The starting design is an antibody Fv whose heavy and light chain loops lie across a helical face of its target, an ESAT-6-like protein from Listeria. All structures and binding effects described here are computed predictions, not laboratory measurements.

Target: MAGVVRLSPDELRSKSQTYDRSANEIDQILSTLTNLQNELHDIWEGQAMQQFEAQFGELKPKVQSFSDLLNQIGGQLRDVAQIVEETDQQIAGKMGFQ

Starting design: VH: DVQLVESGGGLVQPGGSRKLSCAASGFSFKIYEMHWVRQAPEKGLEWVAYITEDGDITYYADTVKGRFTISRDNPKNTLFLQMTSLRSEDTAMYYCARQKQSEYYYNFAMGVWGAGTTVTVSS VL: DIQLTQSPASLAVSLGQRVTISCRASESVSFGSKNRLQWYQQKPGQPPKLLIYAASNLESGVPARFSGSGSGTDFSLNIHPVEEDDIAMYFCQQGFSQPLTFGGGTKLEIK

Structure prediction before any mutation:
Amino acid sequence: MAGVVRLSPDELRSKSQTYDRSANEIDQILSTLTNLQNELHDIWEGQAMQQFEAQFGELKPKVQSFSDLLNQIGGQLRDVAQIVEETDQQIAGKMGFQ
Amino acid sequence: DVQLVESGGGLVQPGGSRKLSCAASGFSFKIYEMHWVRQAPEKGLEWVAYITEDGDITYYADTVKGRFTISRDNPKNTLFLQMTSLRSEDTAMYYCARQKQSEYYYNFAMGVWGAGTTVTVSS
Amino acid sequence: DIQLTQSPASLAVSLGQRVTISCRASESVSFGSKNRLQWYQQKPGQPPKLLIYAASNLESGVPARFSGSGSGTDFSLNIHPVEEDDIAMYFCQQGFSQPLTFGGGTKLEIK
């Protein structure tokens, strides 16, 4: 038994913006923390600071990858919206309402 | 066609209040994020406020925070800007702008603009 | 707040010439390959019109003689060949962080 499929291309595109908006917020957080790291580097010296910088250097690319994944999901939802629109147009054409 | 039409401008005294409206037509208003942007006479553009599709997230410029409220009525396809405690510095043309939906990544680009409505704050 | 400085403030060029308008940000408006910088055109008595989004993407219906480039803190709008219809103010806008900000504008005139 197949479930009922309800897909609105407009709503898919709208909801996809939540993923891209969330990715943007993560990018802003990382930019803020990167700036703070640079400020700490200017006022803090020693091996403890070097280890702190190294830990941040390992964290940053992982969070960037998550942000990029959110953009990718947003794009996939927009691709689905496009497929639904194209399929609906093809069905309308084959029903011969001309 | 896609259209944004602002209204509600006019002359107001300092300390007064005014509510601007933006009527949207020709597109599905409820799926677009919206902005207010103002331009003082012979000056550049200043972003004022932002609202998400369902109105659950808003952002304001520091110059208007606490005095201005952005809102929307999706069934009526209308965006609002409630302004209170108006100052002479608030004198400007106020534009309603529709944010472009992202294609690659989110950037707050404003793809459709109204013609604007003028608010003049003067004693 | 991220401030955007445009240069030049105004310029006059002959029809058919190349114009380059610069926008410099006080902080990076880029993150990785994501460049959150837009360009708008505003003709006298009209609202702004989006030309370029995400630094280099041409908005639908905008002539191909407009192009954008840059990353980080340095961005450019290029117009070639300049036509009479291009007489306007041009603004850059960053969409990286709130508050969103615009450059001070560049006035383009034809000699």

Numbering runs sequentially along each chain, and residues not marked heavy or light belong to the target. Heavy Glu33 and Glu53 form salt bridges with Arg21, while CDR-H3 covers Gln17, Asp20 and Asn24 and reaches Arg78. Light Lys34 and Arg36 both pair with Asp27, and Lys34 also reaches Asp68. This design is our first baseline; a variant replaces it only by coming out ahead.

Round 1 combines heavy Y106K with light R36M and F96H. Heavy Tyr106 rests on Asp20, Arg21 and Asn24, light Arg36 bonds to Asn24 and Asp27, and light Phe96 touches Ser31. The variant comes out far behind in the prediction. It cannot be placed reliably on the target, so we can only suspect that methionine leaves Asp27 short of a partner, or that lysine repels Arg21.

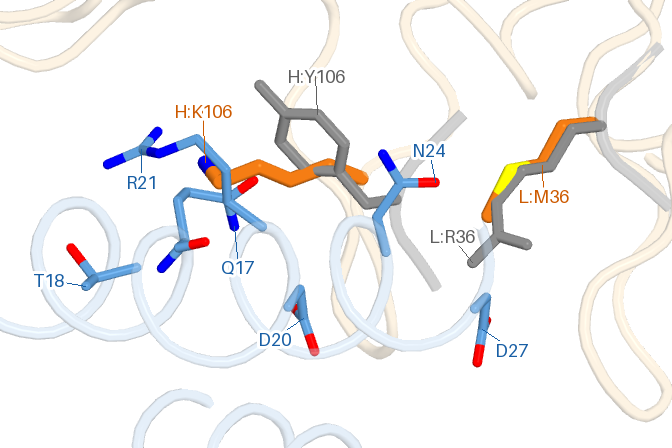
Heavy Y106K and light R36M, overlaid on the earlier pose near Asp20, Arg21, Asn24 and Asp27, with old side chains gray, new ones orange and target residues blue. Here and below, any dashes link polar atoms that lie close in one sampled model; a bond that most other predictions lack is treated as absent in the text.

Round 2 tests heavy S102T. The serine hydrogen bonds to Gln17 and Asp20, and through its backbone to Gln17 and Arg78. The prediction comes out level. Threonine trades the Asp20 bond for packing against Asp20 and Arg78, and light Lys34 loses its bond to Asn71. Gains and losses apparently cancel, so serine stays.

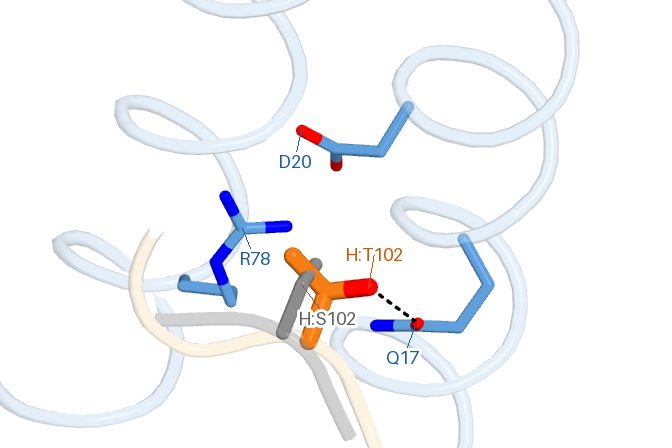
Heavy S102T with Gln17, Asp20 and Arg78.

In round 3, heavy Q101S shortens a side chain that leans on Gln17. This comes out behind in the prediction. Serine only grazes Gln17 and is probably too short to fill the space.

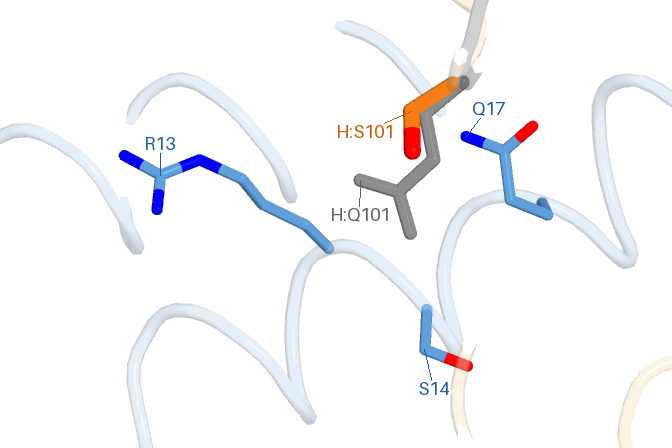
Heavy Q101S with Arg13, Ser14 and Gln17.

Round 4 brings heavy I31D and S102G together with light F31Y. Heavy Ile31 covers Asp10 and Ser14, heavy Ser102 bonds to Gln17, Asp20 and Arg78, and light Phe31 lies against Asp27, Leu30 and Gln64. The prediction puts the trio behind. Tyrosine adds a hydrogen bond to Gln64, but the new aspartate sits near the like charge of Asp10, and glycine keeps only the backbone bond to Arg78. Either cost could outweigh the gain.

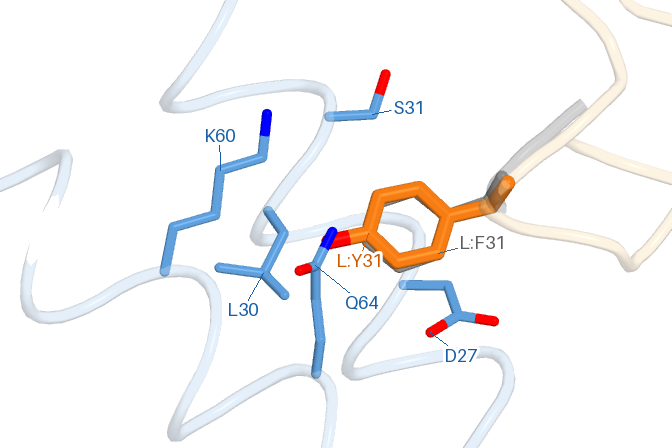
Light F31Y with Asp27, Leu30 and Gln64.

Round 5 makes light F31V alone, removing the ring from Asp27, Leu30 and Gln64. It comes out ahead in the prediction and becomes the baseline. Valine touches only Asp27, but light Arg36 and Phe96 now pack against that residue too. A smaller side chain may let its neighbours settle closer.

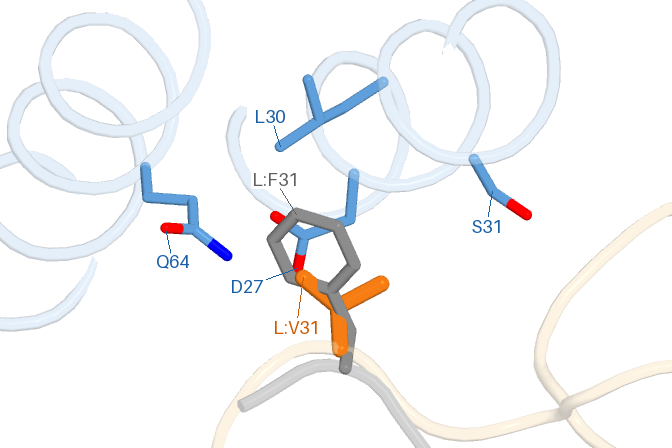
Light F31V with Asp27, Leu30 and Gln64.

Round 6 tries heavy Q101Y, putting a ring where glutamine meets Gln17. The variant falls behind in the prediction. Tyrosine bonds to the Arg13 backbone and lies against Arg13, Gln17 and Arg78, while heavy Ile31 loses Ser14 and heavy Ser102 loses its Asp20 bond. With further gains elsewhere, the contacts do not readily explain the result.

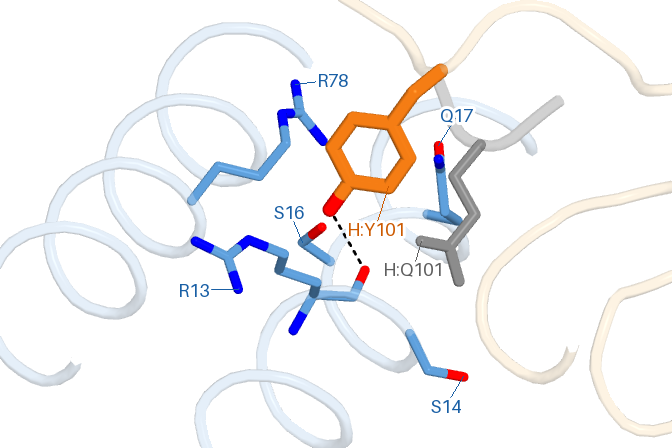
Heavy Q101Y with Arg13, Gln17 and Arg78.

Round 7 is light R36L. The arginine packs against Asn24 and Asp27 and forms a salt bridge with the latter. Leucine comes out far behind in the prediction. It scarcely reaches Asn24, and the bridge from light Lys34 to Asp68 also disappears. The likely problem is that a hydrocarbon offers Asp27 no polar partner.

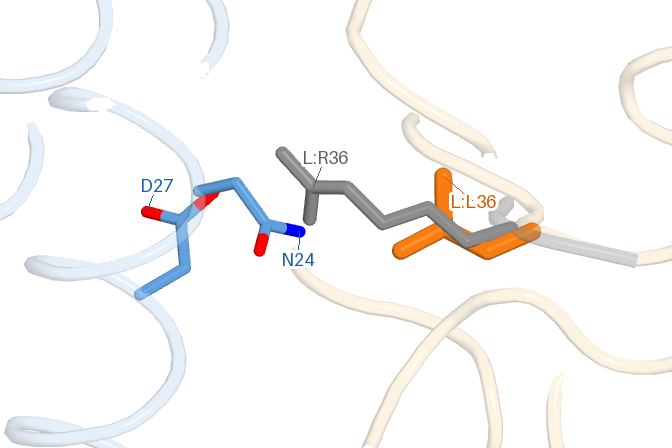
Light R36L with Asn24 and Asp27.

Heavy E103D, in round 8, trims a glutamate that only brushes Arg78. The prediction places it behind. Aspartate brushes Arg78 too, but heavy Ser102 loses a hydrogen bond to Gln17, suggesting an indirect effect on the loop.

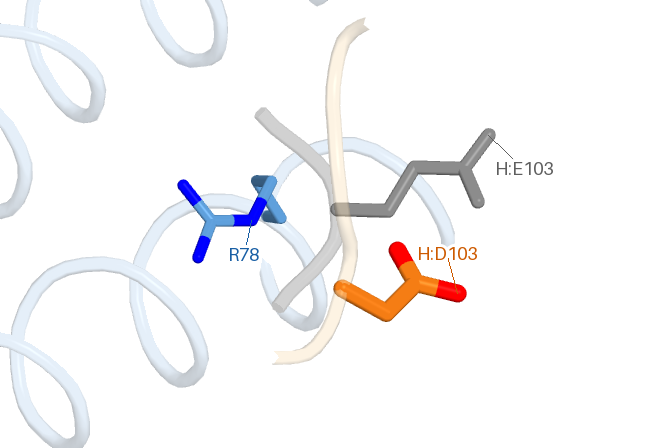
Heavy E103D with Arg78.

Round 9 combines heavy E53D and S102T with light R36K. Heavy Glu53 bonds to Ser14 and Arg21, heavy Ser102 to Gln17, Asp20 and Arg78, and light Arg36 to Asp27. Together they come out behind in the prediction. Lysine preserves the Asp27 bridge and threonine behaves as before, but the shorter aspartate loses Arg21, a plausible cause. Heavy Gln101 also slips off Gln17.

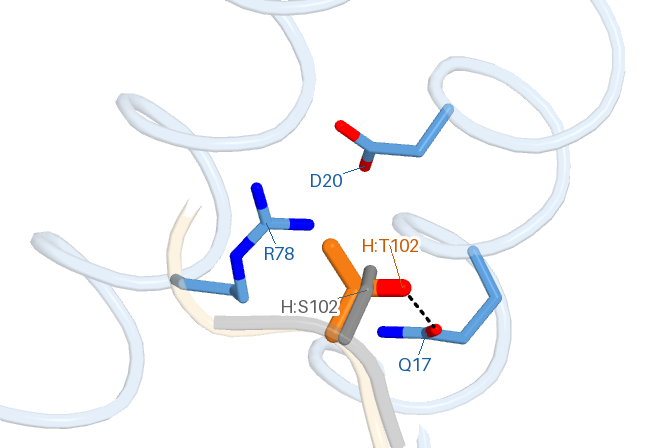
Heavy S102T with Gln17, Asp20 and Arg78.

Round 10 makes heavy Q101T, Y104W and Y106W. Heavy Gln101 touches Gln17, heavy Tyr104 skims Asp20, Asn71 and Arg78, and heavy Tyr106 covers Asp20, Arg21 and Asn24. The prediction leaves this variant far behind. Threonine makes no lasting contact, heavy Trp106 misses Asn24, and heavy Ser102 loses its bonds to Gln17 and Asp20. Two bulky rings may push the loop out of place.

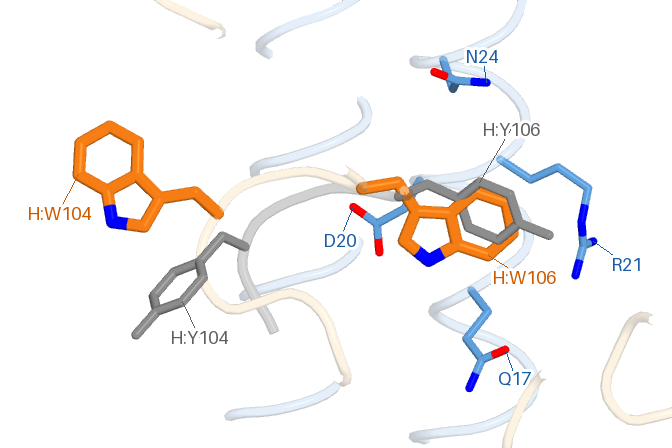
Heavy Y106W and Y104W with Gln17, Asp20, Arg21 and Asn24.

In round 11, heavy S28T changes a residue with no regular target contact. It comes out about even in the prediction and is not kept. Threonine just grazes Asp10, probably too peripheral to matter, and heavy Ser102 loses its Asp20 bond at no evident cost.

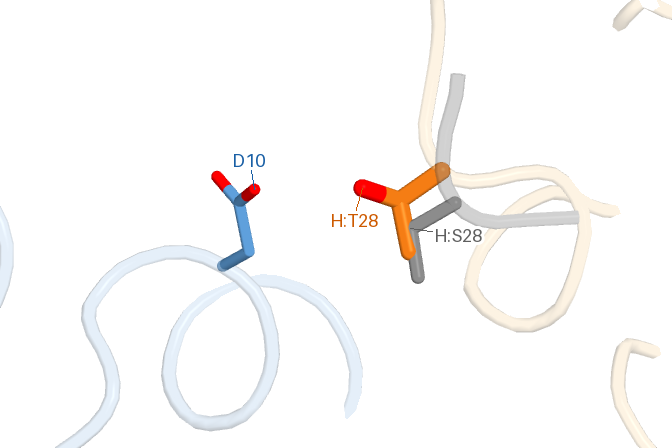
Heavy S28T with Asp10.

Round 12 applies heavy I31G, S102Y and Y106N, at positions touching Asp10 and Ser14; Gln17, Asp20 and Arg78; and Asp20, Arg21 and Asn24, respectively. The set comes out behind in the prediction. Glycine loses contact, tyrosine makes none of serine's hydrogen bonds, and asparagine holds only Asp20. Gains elsewhere seemingly cannot cover these losses.

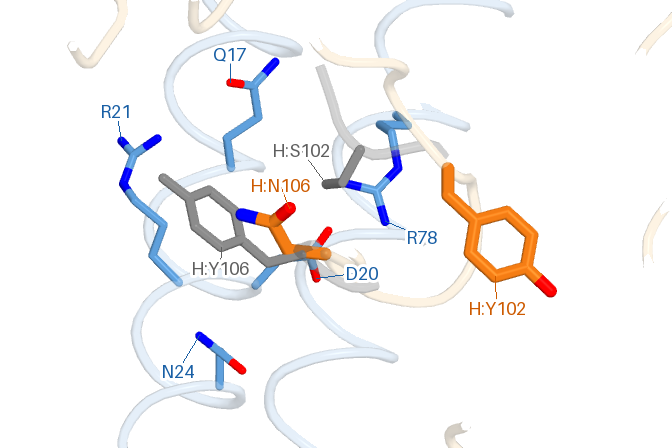
Heavy Y106N and S102Y with Gln17, Asp20, Arg21, Asn24 and Arg78.

Round 13 joins heavy K100P to light V31L and Q98S. Heavy Lys100 has no stable contact, light Val31 touches Asp27, and light Gln98 skims Gln28. In the prediction, the variant lands far behind. Leucine still meets Asp27, and proline and serine make no stable contact, but heavy Ser102 loses its bonds to Gln17 and Asp20. Proline restricts the backbone and may distort CDR-H3.

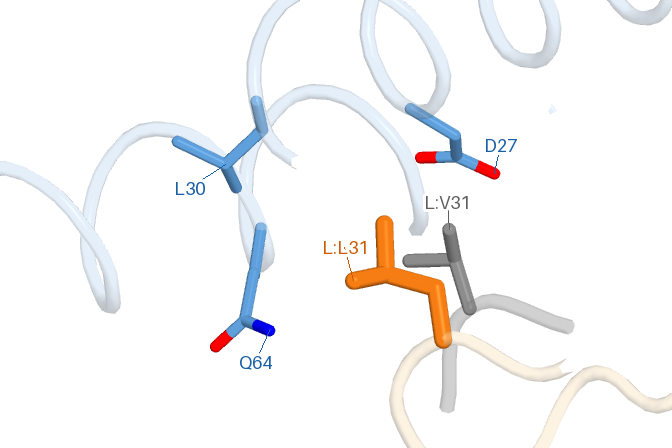
Light V31L with Asp27, Leu30 and Gln64.

Round 14 makes light V31I, R36Q and G95D. Light Val31 touches Asp27, light Arg36 meets Asn24 and bridges to Asp27, and light Gly95 lies just within reach of Asn24. The combination comes out behind in the prediction. Isoleucine adds Gln28 and Ser31, aspartate finds no partner, and glutamine bonds only to Asn24. Losing the Asp27 link may contribute, as may bonds lost by heavy Ser102 and light Lys34.

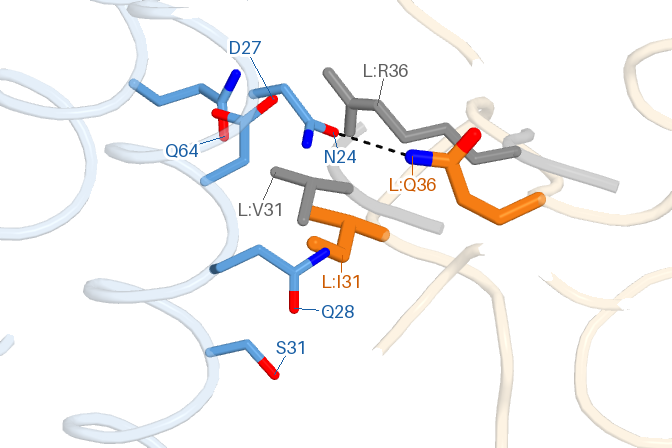
Light V31I and R36Q with Asn24, Asp27, Gln28 and Ser31.

Round 15 combines heavy S28T, S102T and Y106I. Heavy Ser28 has no regular contact, heavy Ser102 bonds to Gln17, Asp20 and Arg78, and heavy Tyr106 covers Asp20, Arg21 and Asn24. This comes out ahead in the prediction, and all three join the baseline. Isoleucine covers the same residues with less bulk, heavy Thr102 keeps bonds to Gln17 and Arg78, and heavy Thr52 gains Arg21. Each threonine was neutral alone, which hints at a snugger fit from isoleucine, but that mutation is not tested separately.

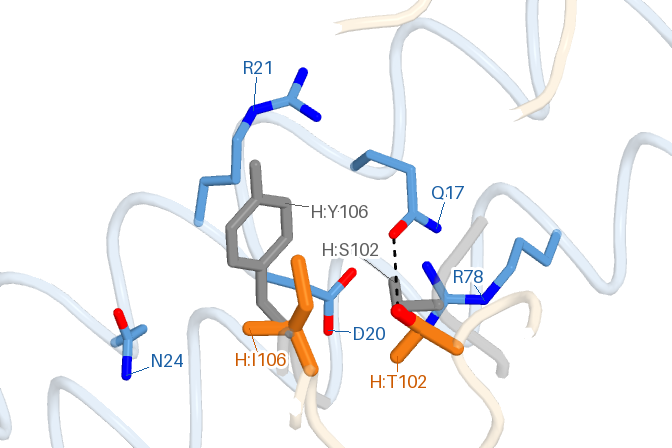
Heavy S102T and Y106I with Gln17, Asp20, Arg21, Asn24 and Arg78.

Round 16 tests heavy K30Y with light R36N and F96S. Heavy Lys30 has no lasting contact, and light Arg36 meets Asn24 and Asp27. Light Phe96 now packs against Asp27, Gln28 and Ser31, with backbone bonds to Asn24 and Gln28. The prediction puts the variant far behind. Tyrosine reaches Glu11, but asparagine loses the target and serine keeps only the Gln28 backbone bond. Stripping two contacts from Asp27 is a likely cost.

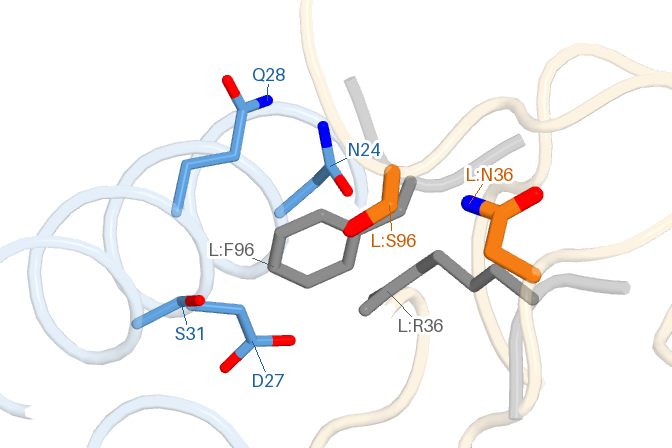
Light F96S and R36N with Asn24, Asp27, Gln28 and Ser31.

Round 17 makes heavy Q101Y and N107T with light R36Y. Neither heavy residue holds a steady contact in this baseline, while light Arg36 touches Asn24 and bridges to Asp27. The variant comes out ahead in the prediction and becomes the baseline. Heavy Tyr101 engages Arg13, Gln17 and Arg78 as in round 6, threonine stays clear of the target, and light Tyr36 hydrogen bonds to Asp27. A neutral donor can apparently replace the charge there. Since Q101Y alone fell behind earlier, its value may depend on its neighbours, and no single mutation can take the credit.

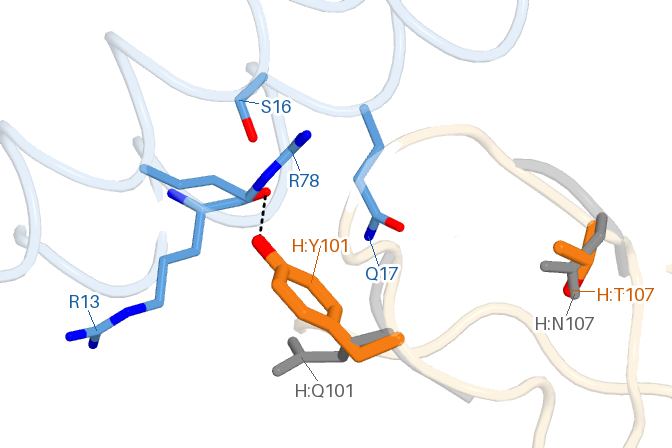
Heavy Q101Y and N107T with Arg13, Gln17 and Arg78.

This is the best design overall, far ahead of the start in the prediction and with a confidently modelled interface. It carries heavy S28T, Q101Y, S102T, Y106I and N107T, and light F31V and R36Y.

Final design: VH: DVQLVESGGGLVQPGGSRKLSCAASGFTFKIYEMHWVRQAPEKGLEWVAYITEDGDITYYADTVKGRFTISRDNPKNTLFLQMTSLRSEDTAMYYCARQKYTEYYITFAMGVWGAGTTVTVSS VL: DIQLTQSPASLAVSLGQRVTISCRASESVSVGSKNYLQWYQQKPGQPPKLLIYAASNLESGVPARFSGSGSGTDFSLNIHPVEEDDIAMYFCQQGFSQPLTFGGGTKLEIK

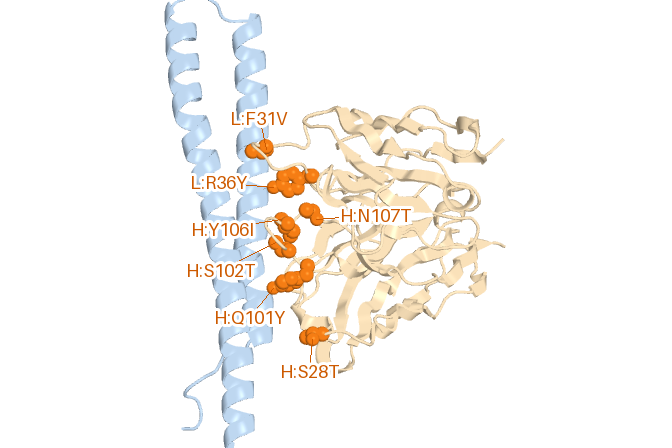
The final complex, with the target pale blue, the binder pale orange and side chains that differ from the start as orange spheres.

What does this target want? On the heavy chain, the predictions favor glutamates at 33 and 53 facing Arg21, a small hydroxyl side chain at 102 bonding to Gln17, and a hydrophobic residue such as isoleucine at 106 spanning Asp20, Arg21 and Asn24. The best design also keeps heavy Ile31 against Asp10 and Arg13, and uses heavy Tyr101, which is favored only in combination.

On the light chain, the predicted interface centers on Asp27. It favors a compact valine at 31, a long hydrogen bond donor such as arginine or tyrosine at 36, and a ring at 96, with Lys34 bridging Asp27 and Asp68.

The predictions argue against leucine at light 36 and against shortening heavy Gln101 or Glu103. More tentatively, since these changes come in groups, avoid an acid beside Asp10, a shorter acid at heavy 53, and proline or tryptophans in CDR-H3 that may pull heavy 102 away from Gln17.